Interviewer: The binder covers an exposed strand and neighboring helical surface of KdsC, the 3-deoxy-D-manno-octulosonate 8-phosphate phosphatase of Enterobacterales.

The target sequence is MQSENATLETCYGPVSSDVMTRASKIRLLICDVDGVMSDGLIYMGNSGEELKTFNVRDGYGVRCLLTSDVEVAIITGRTAKLLEDRCKTLGIRHLYQGQSDKLLAYGELLDTLSLSDDQVAYIGDDLIDWPVMAKVGLSVAVADAHPLLLTRANYVTRIAGGRGAVRELCDLILMAQNKFEDAKGQSV

The starting minibinder, 65 residues long, is EQWRFEDEDGNIVYYAYRMEHEGDDRDTYYFMPAPNSDADRDVDVYAPALTEAQLQAIFDRYVAR

Predicted structure:
Amino acid sequence: MQSENATLETCYGPVSSDVMTRASKIRLLICDVDGVMSDGLIYMGNSGEELKTFNVRDGYGVRCLLTSDVEVAIITGRTAKLLEDRCKTLGIRHLYQGQSDKLLAYGELLDTLSLSDDQVAYIGDDLIDWPVMAKVGLSVAVADAHPLLLTRANYVTRIAGGRGAVRELCDLILMAQNKFEDAKGQSV
Amino acid sequence: EQWRFEDEDGNIVYYAYRMEHEGDDRDTYYFMPAPNSDADRDVDVYAPALTEAQLQAIFDRYVAR
């Protein structure tokens, strides 16, 4: 085990040796949606339209993970039909919506994939995320997350949710696994 | 089916695509930046079938801003 005080310089700035060690073990990235993959605003049109915005850079990062033997899943407290379609376009096969208790979905997902907690990264923005974040091997809060997550997470992204925070984490996982230059993704 | 959205100079800045859902009276519309655009947002819209005028209104209000 290397010193816990050492850092690795990255294009996102210095990252601690502890975070990089945790990232090297990751086989699954779990993302929240609202405030993490999206900007967190709820858009409802006057004619019943429902819309969400996503960052194109995050889509690329997710595809890079999926082609590099790191699975990606979504656990979200809200339900939106468009998330099923977005998952298809990204190649995400594990979607849990409407989860008021995210630990149940987390447990099912680990059983399905035969993973332990230390092989999982979770990126979240609010207190509903904390029960899972407290169990995973790499807990990540987006830059604009709830203040309590900012103090408790293993890593806080420099980029805000919906602005590329998921891409930042994807890149760090790939760097920690020596897969960053070999990864291939398509913009979505 | 595909739609194109242009800026004031005639440059294509976005495309929109429709995904129809079997057994559902709503569709998903994807607004995606054109390759040469500086835009970095995908916008997904779940809605009843939209006319071209409605697509333009959604683009102007939510996508182009």
């Amino acid at each position: 085990m290397q010193s816990e005080n050492a850092t690795l310089e990255t294009c996102y700035g210095p990252v601690s040796s502890d975070v990089m060690t945790r990232a090297s073990k990751i086989r699954l990235l779990i993302c929240d949606v609202d405030g993490v993959m999206s900007d967190g605003l709820i858009y409802m049109g006057n004619s019943g339209e429902e819309l969400k915005t996503f960052n194109v850079r995050d889509g690329y990062g997710v595809r890079c993970l999926l082609t590099s033997d790191v699975e990606v899943a979504i656990i979200t407290g809200r339900t939106a039909k468009l998330l099923e379609d977005r998952c298809k376009t990204l190649g995400i096969r594990h979607l849990y919506q409407g989860q008021s208790d995210k630990l149940l979905a987390y447990g099912e997902l680990l059983d399905t994939l035969s993973l332990s907690d230390d092989q999982v990264a979770y990126i979240g923005d609010d207190l509903i995320d904390w029960p899972v974040m407290a169990k995973v091997g790499l807990s990540v809060a987006v830059a604009d997350a709830h203040p309590l997550l900012l103090t408790r997470a293993n890593y806080v992204t420099r980029i805000a949710g919906g602005r590329g925070a998921v891409r930042e984490l994807c890149d760090l996982i790939l760097m920690a696994q020596n897969k960053f230059e070999d990864a291939k993704g398509q913009s979505v | 089916e595909q739609w194109r959205f242009e800026d004031e100079d005639g440059n294509i800045v976005y495309y929109a695509y429709r995904m129809e859902h079997e057994g559902d009276d709503r569709d998903t519309y994807y607004f995606m930046p054109a390759p040469n655009s500086d835009a970095d947002r995908d916008v997904d819209v779940y809605a009843p079938a939209l006319t071209e005028a409605q697509l333009q209104a959604i683009f102007d209000r939510y996508v182009a801003r």

How do they meet?

Designer: The binder's fourth strand pairs with the target's backbone at Glu50, Lys52 and Phe54, while nearby side chains reach the target helix bearing Lys81, Asp85 and Arg86. All structures and binding effects here are computed, not measured.

Interviewer: What happens in the first round, with Y30T and V43A?

Designer: Binder Tyr30, in the third strand, grazes target Asp85, Arg86 and Thr89; binder Val43, in the fourth, rests on target Thr53. The variant is predicted to bind far worse, with no reliable placement. Smaller side chains may undermine the sheet, though neither mutation is isolated.

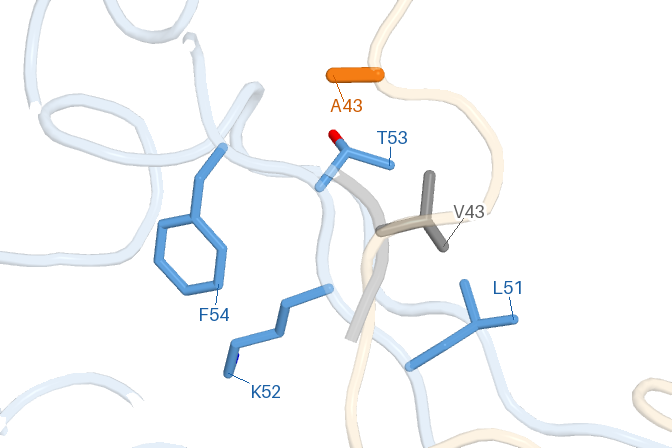
V43A overlaid on the earlier pose near target Leu51 to Phe54, with the old side chain gray, the new orange and the target blue. Each close-up shows one of several predicted models, with close polar atoms joined by dashes; the text follows the consensus of the predictions, so the two can differ.

Interviewer: And D24E?

Designer: Binder Asp24, in a loop, just reaches target Lys81. Predicted binding is essentially unchanged, so the baseline stays. Glutamate forms a salt bridge with that lysine, perhaps too exposed to add much.

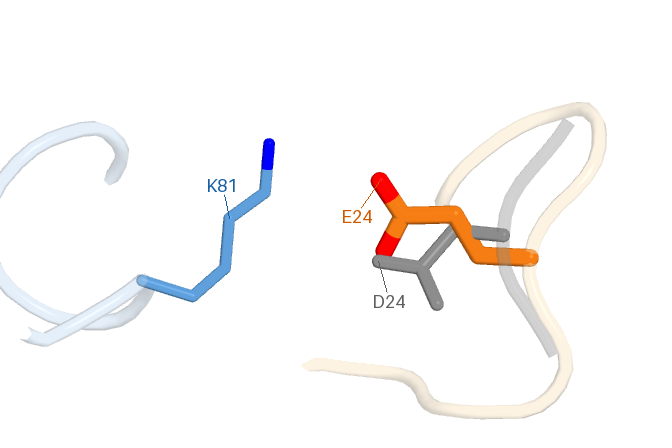
D24E beside target Lys81.

Interviewer: What about Y62F?

Designer: Tyr62, on the binder's helix, lies against target Tyr43 and Leu51. The mutation is computed to be neutral and is not kept. Phenylalanine retains both contacts, suggesting the hydroxyl is dispensable.

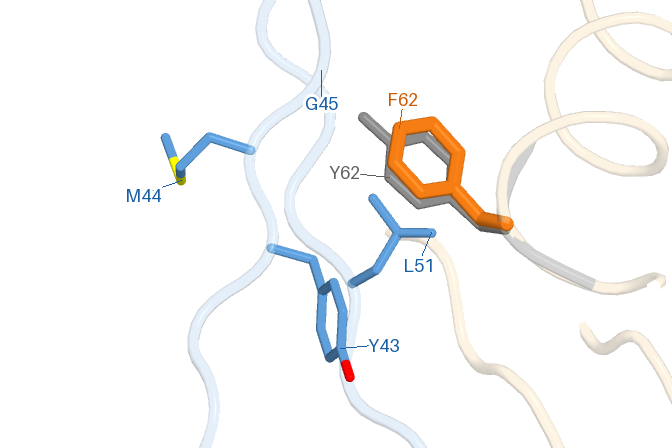
Y62F with target Tyr43 and Leu51.

Interviewer: And I58K, on the same helix?

Designer: Binder Ile58 lightly brushes target Glu49 and Leu51. Lysine makes a far poorer predicted binder. No dependable pose emerges; a charge here may disrupt the binder's own hydrophobic packing.

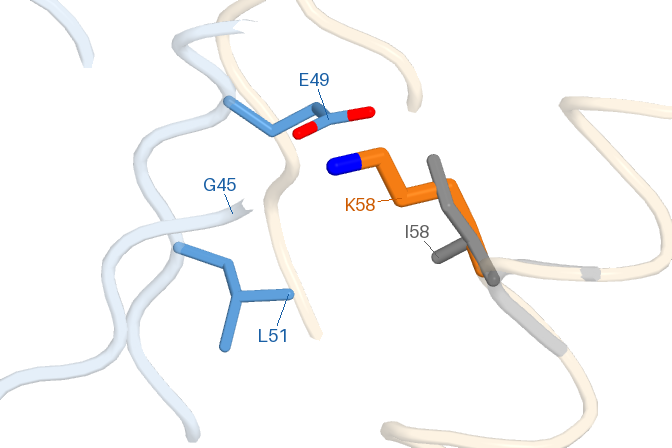
I58K overlaid on the earlier pose near target Gly45, Glu49 and Leu51.

Interviewer: How does R26E fare?

Designer: Binder Arg26 reaches from a loop to hydrogen-bond with the backbone of target Gly48. Reversing its charge is predicted to impair binding. The pose becomes uncertain, possibly because glutamate cannot donate that bond.

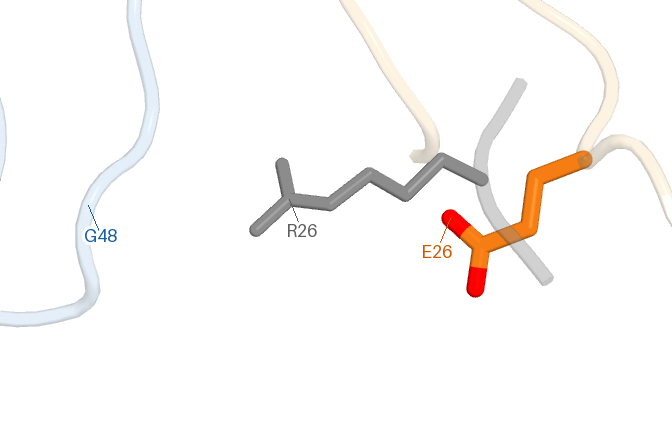
R26E beside target Gly48.

Interviewer: What does H21S do?

Designer: His21, in a binder loop, leans on target Lys81 and hydrogen-bonds to target Asp85. Serine is computed to be strongly unfavorable. The binder has no convincing placement, and serine is plausibly too short to serve both partners.

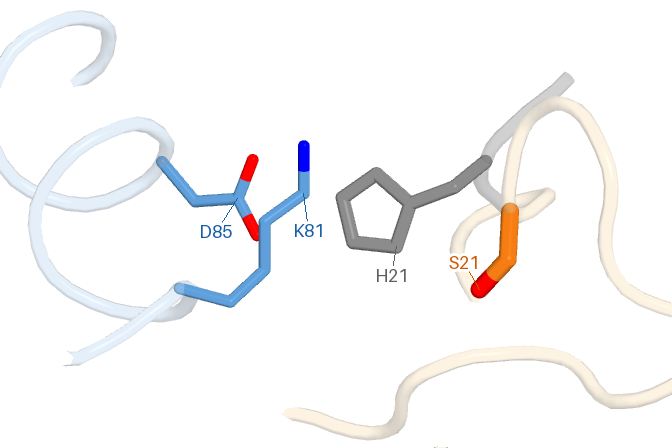
H21S overlaid on the earlier pose near target Lys81 and Asp85.

Interviewer: And D42E, in the fourth strand?

Designer: Binder Asp42 pairs with the backbone of target Phe54 and forms a salt bridge with target Arg86. Glutamate is predicted to improve binding and enters the baseline. It keeps both links and adds packing against target Phe54 and Val56, probably through its extra methylene. Binder Asp40 also gains a hydrogen bond to target Asn55.

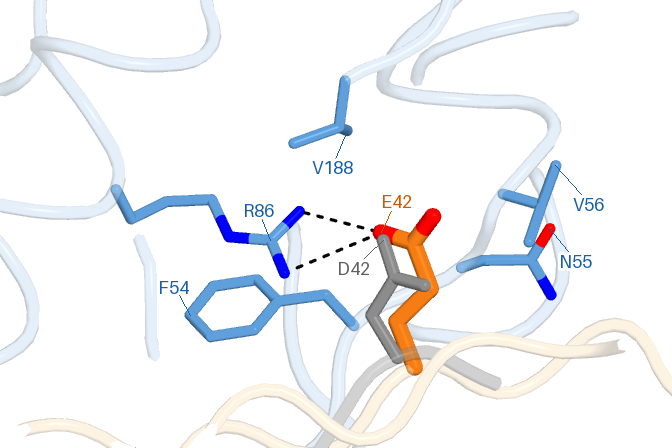
D42E with target Phe54, Asn55, Val56 and Arg86.

Interviewer: What about D40Y with P48K?

Designer: Both sit in binder loops. Asp40 bonds to target Asn55 and the Val56 backbone, and pairs its charge with target Arg57; Pro48 skims target Ser47. This variant is predicted to bind worse. Tyrosine keeps the backbone bond and hydrogen-bonds to target Arg163 but loses the salt bridge, while lysine finds no lasting partner. Either mutation could be responsible.

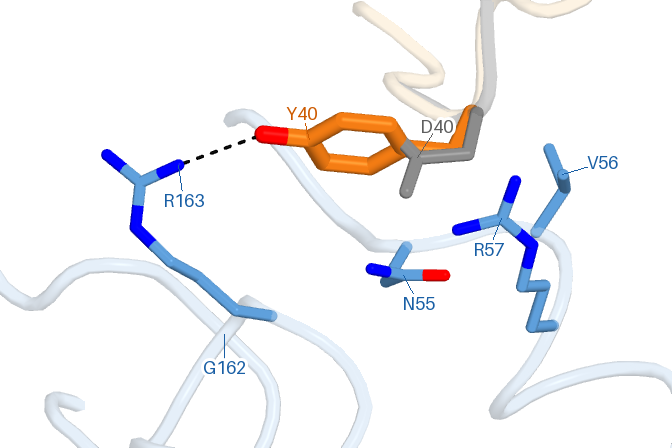
D40Y with target Asn55, Val56, Arg57 and Arg163.

Interviewer: How about M19Y?

Designer: Binder Met19, in the second strand, rests against target Asp85. Predicted binding stays about level, so methionine remains. Tyrosine makes the same contact, apparently offering nothing extra.

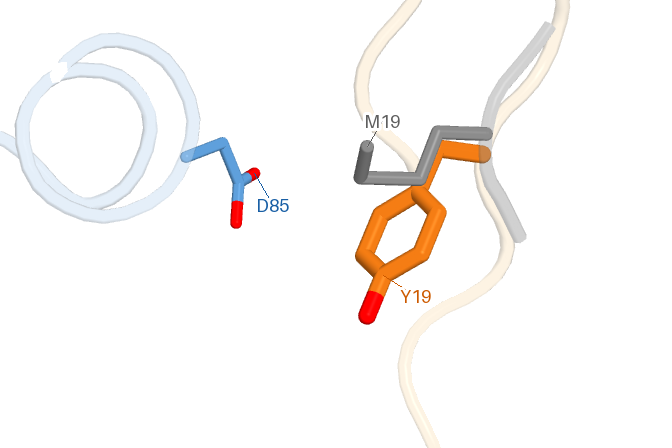
M19Y beside target Asp85.

Interviewer: And Y46E?

Designer: Binder Tyr46, in the fourth strand, pairs with the backbone of target Glu50 and covers target Lys81 and Leu82. Glutamate is computed to be unfavorable. It keeps those contacts and adds hydrogen bonds to the Lys81 and Leu82 backbone, but its charge lies near Glu50, where repulsion may outweigh the gains.

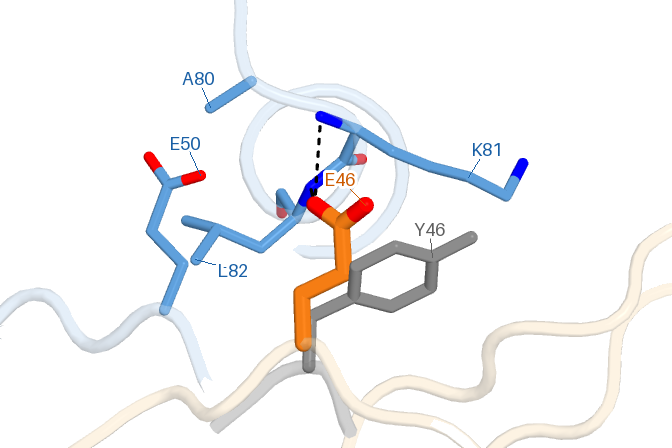
Y46E with target Glu50, Lys81 and Leu82.

Interviewer: What comes of H21M with D44N?

Designer: Binder His21 contacts target Lys81 and Asp85. Binder Asp44, in the fourth strand, pairs with the target's Lys52 backbone, touches its Phe54 and Leu82, and forms a salt bridge with its Arg86. The result is a poorer predicted binder. Methionine touches Asp85 without a hydrogen bond, and asparagine loses the Leu82 contact and the salt bridge. Losses at either site could explain it.

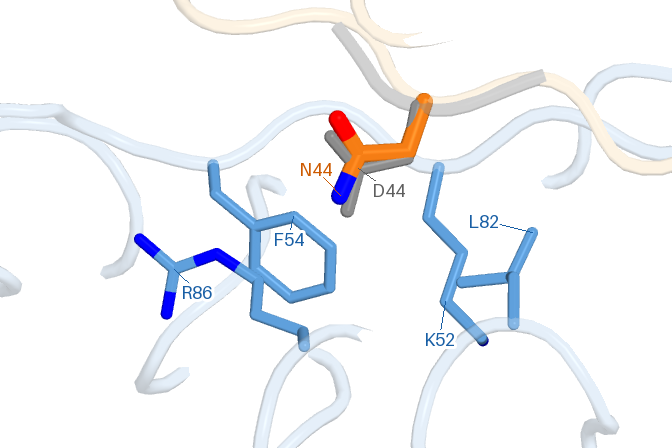
D44N with target Lys52, Phe54, Leu82 and Arg86.

Interviewer: What about Y30F?

Designer: Binder Tyr30 only grazes target Asp85, Arg86 and Thr89. With phenylalanine the design is predicted to bind better, and it becomes the baseline. The ring now settles against all three, while binder His21 and Thr28 gain packing on the same target helix. Removing the hydroxyl seems to permit a closer fit.

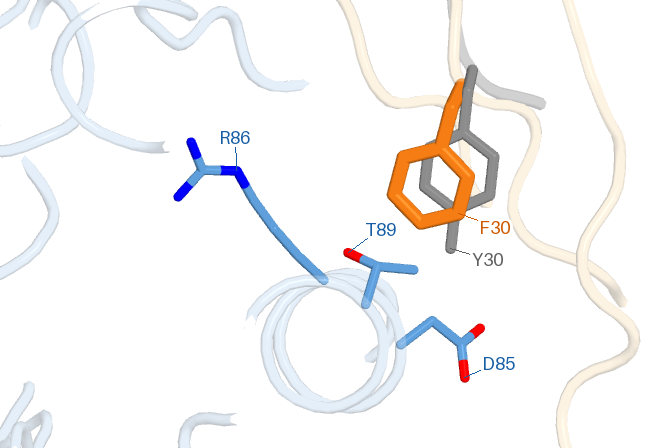
Y30F with target Asp85, Arg86 and Thr89.

Interviewer: And M19H?

Designer: In this baseline, binder Met19 touches target Asp85 and Lys88. Histidine is predicted to impair binding. It scarcely reaches Asp85, and binder His21 and Phe30 lose some packing, suggesting it supports this patch less well than methionine or tyrosine.

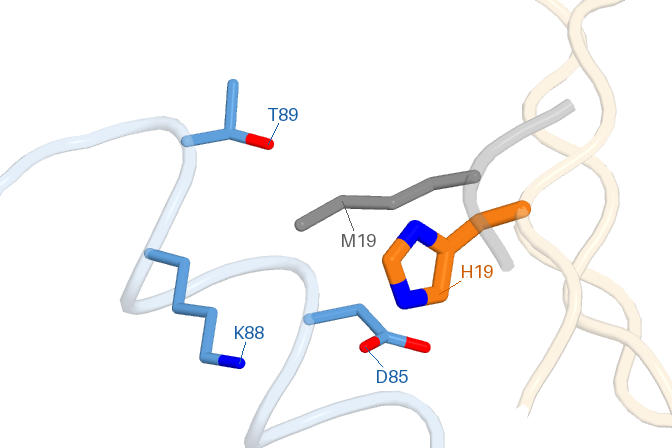
M19H with target Asp85, Lys88 and Thr89.

Interviewer: How does M19Y fare alongside D40K?

Designer: Binder Met19 meets target Asp85 and Lys88, and binder Asp40 engages target Asn55, Val56 and Arg57. The pair is computed to be unfavorable. Tyrosine hydrogen-bonds to Lys88, while the new lysine loses the Asn55 bond and the salt bridge, placing positive charge beside Arg57. That makes D40K the likelier cause, although M19Y alone is neutral only on the evidence of an earlier baseline.

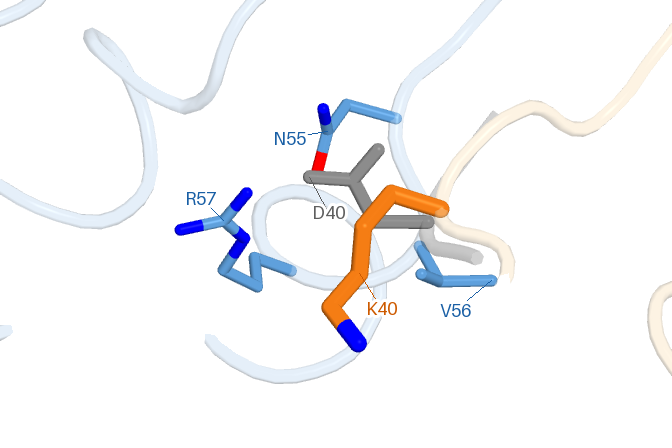
D40K with target Asn55, Val56 and Arg57.

Interviewer: What does F30N do?

Designer: Binder Phe30 sits against target Asp85, Arg86 and Thr89. Asparagine gives a poorer predicted binder. It holds no steady contact with the target, probably being too small and polar to replace the ring.

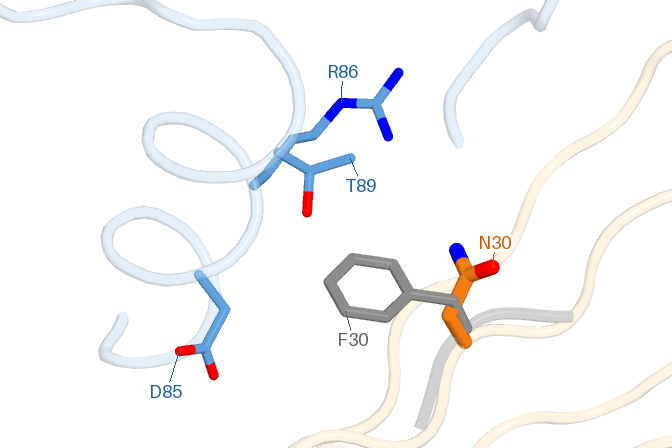
F30N with target Asp85, Arg86 and Thr89.

Interviewer: And D40V with D44W?

Designer: Binder Asp40 and Asp44 form salt bridges with target Arg57 and Arg86, respectively, besides their backbone bonds and packing. Together the mutations are computed to be favorable, and both join the baseline. The backbone bonds survive. Valine nestles against target Asn55, Val56 and Arg57, while tryptophan spans target Phe54, Leu82, Asp85, Arg86 and Thr89, as binder Phe30 gives up some contact. Broader packing may more than repay the lost salt bridges, but neither mutation can be credited alone.

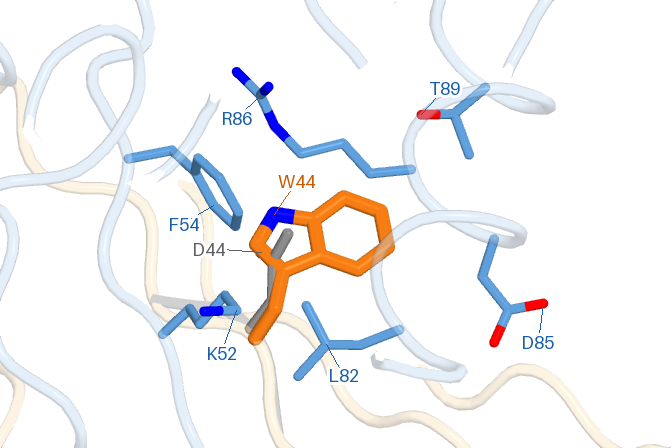
D44W with target Lys52, Phe54, Leu82, Asp85, Arg86 and Thr89.

Interviewer: What about a round combining M19H and V45Y?

Designer: Binder Met19 touches target Asp85, and binder Val45, in the fourth strand, touches target Glu49 and Leu51. Predicted binding is about the same, so neither is kept. Histidine now hydrogen-bonds to Asp85 and tyrosine adds contact with target Glu50, while binder Trp44 loses target Thr89. Tyrosine might offset a cost of histidine, or this baseline might tolerate histidine better; the contacts cannot say which.

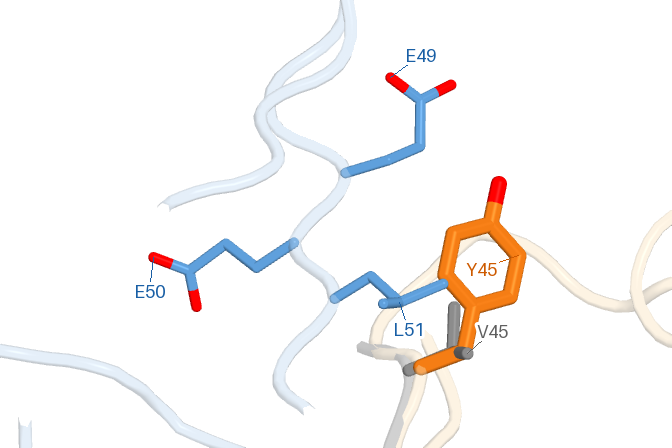
V45Y with target Glu49, Glu50 and Leu51.

Interviewer: Which design comes out best overall?

Designer: The one carrying Y30F, D40V, D42E and D44W, which is predicted to bind far better than the start, with a confidently modelled interface.

Its sequence is EQWRFEDEDGNIVYYAYRMEHEGDDRDTYFFMPAPNSDAVREVWVYAPALTEAQLQAIFDRYVAR

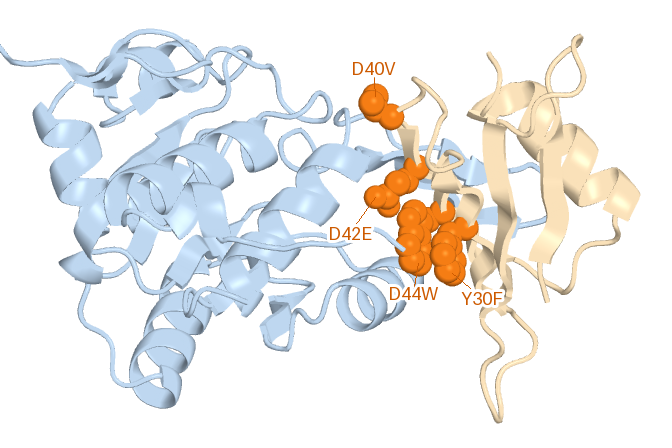
The final complex, with the target pale blue, the binder pale orange and side chains that differ from the start as orange spheres.

Interviewer: So what does this target want from a binder?

Designer: The predictions favor backbone pairing from binder positions 40, 42, 44 and 46 to target Val56, Phe54, Lys52 and Glu50. On that frame they favor glutamate at 42, reaching target Arg86, tyrosine at 46, and valine at 40 together with tryptophan at 44. Facing the target helix, they favor phenylalanine at 30 and histidine at 21, bonded to target Asp85, with methionine a dependable choice at 19. Binder Arg26 and Ile58 are worth retaining, and either tyrosine or phenylalanine serves at 62.

They disfavor small polar residues at 21 and 30, negative charge at 26 and 46, and lysine at 58 and probably 40. An added salt bridge or hydrogen bond does not by itself ensure better predicted binding; the gains here accompany fuller packing around an intact strand pairing.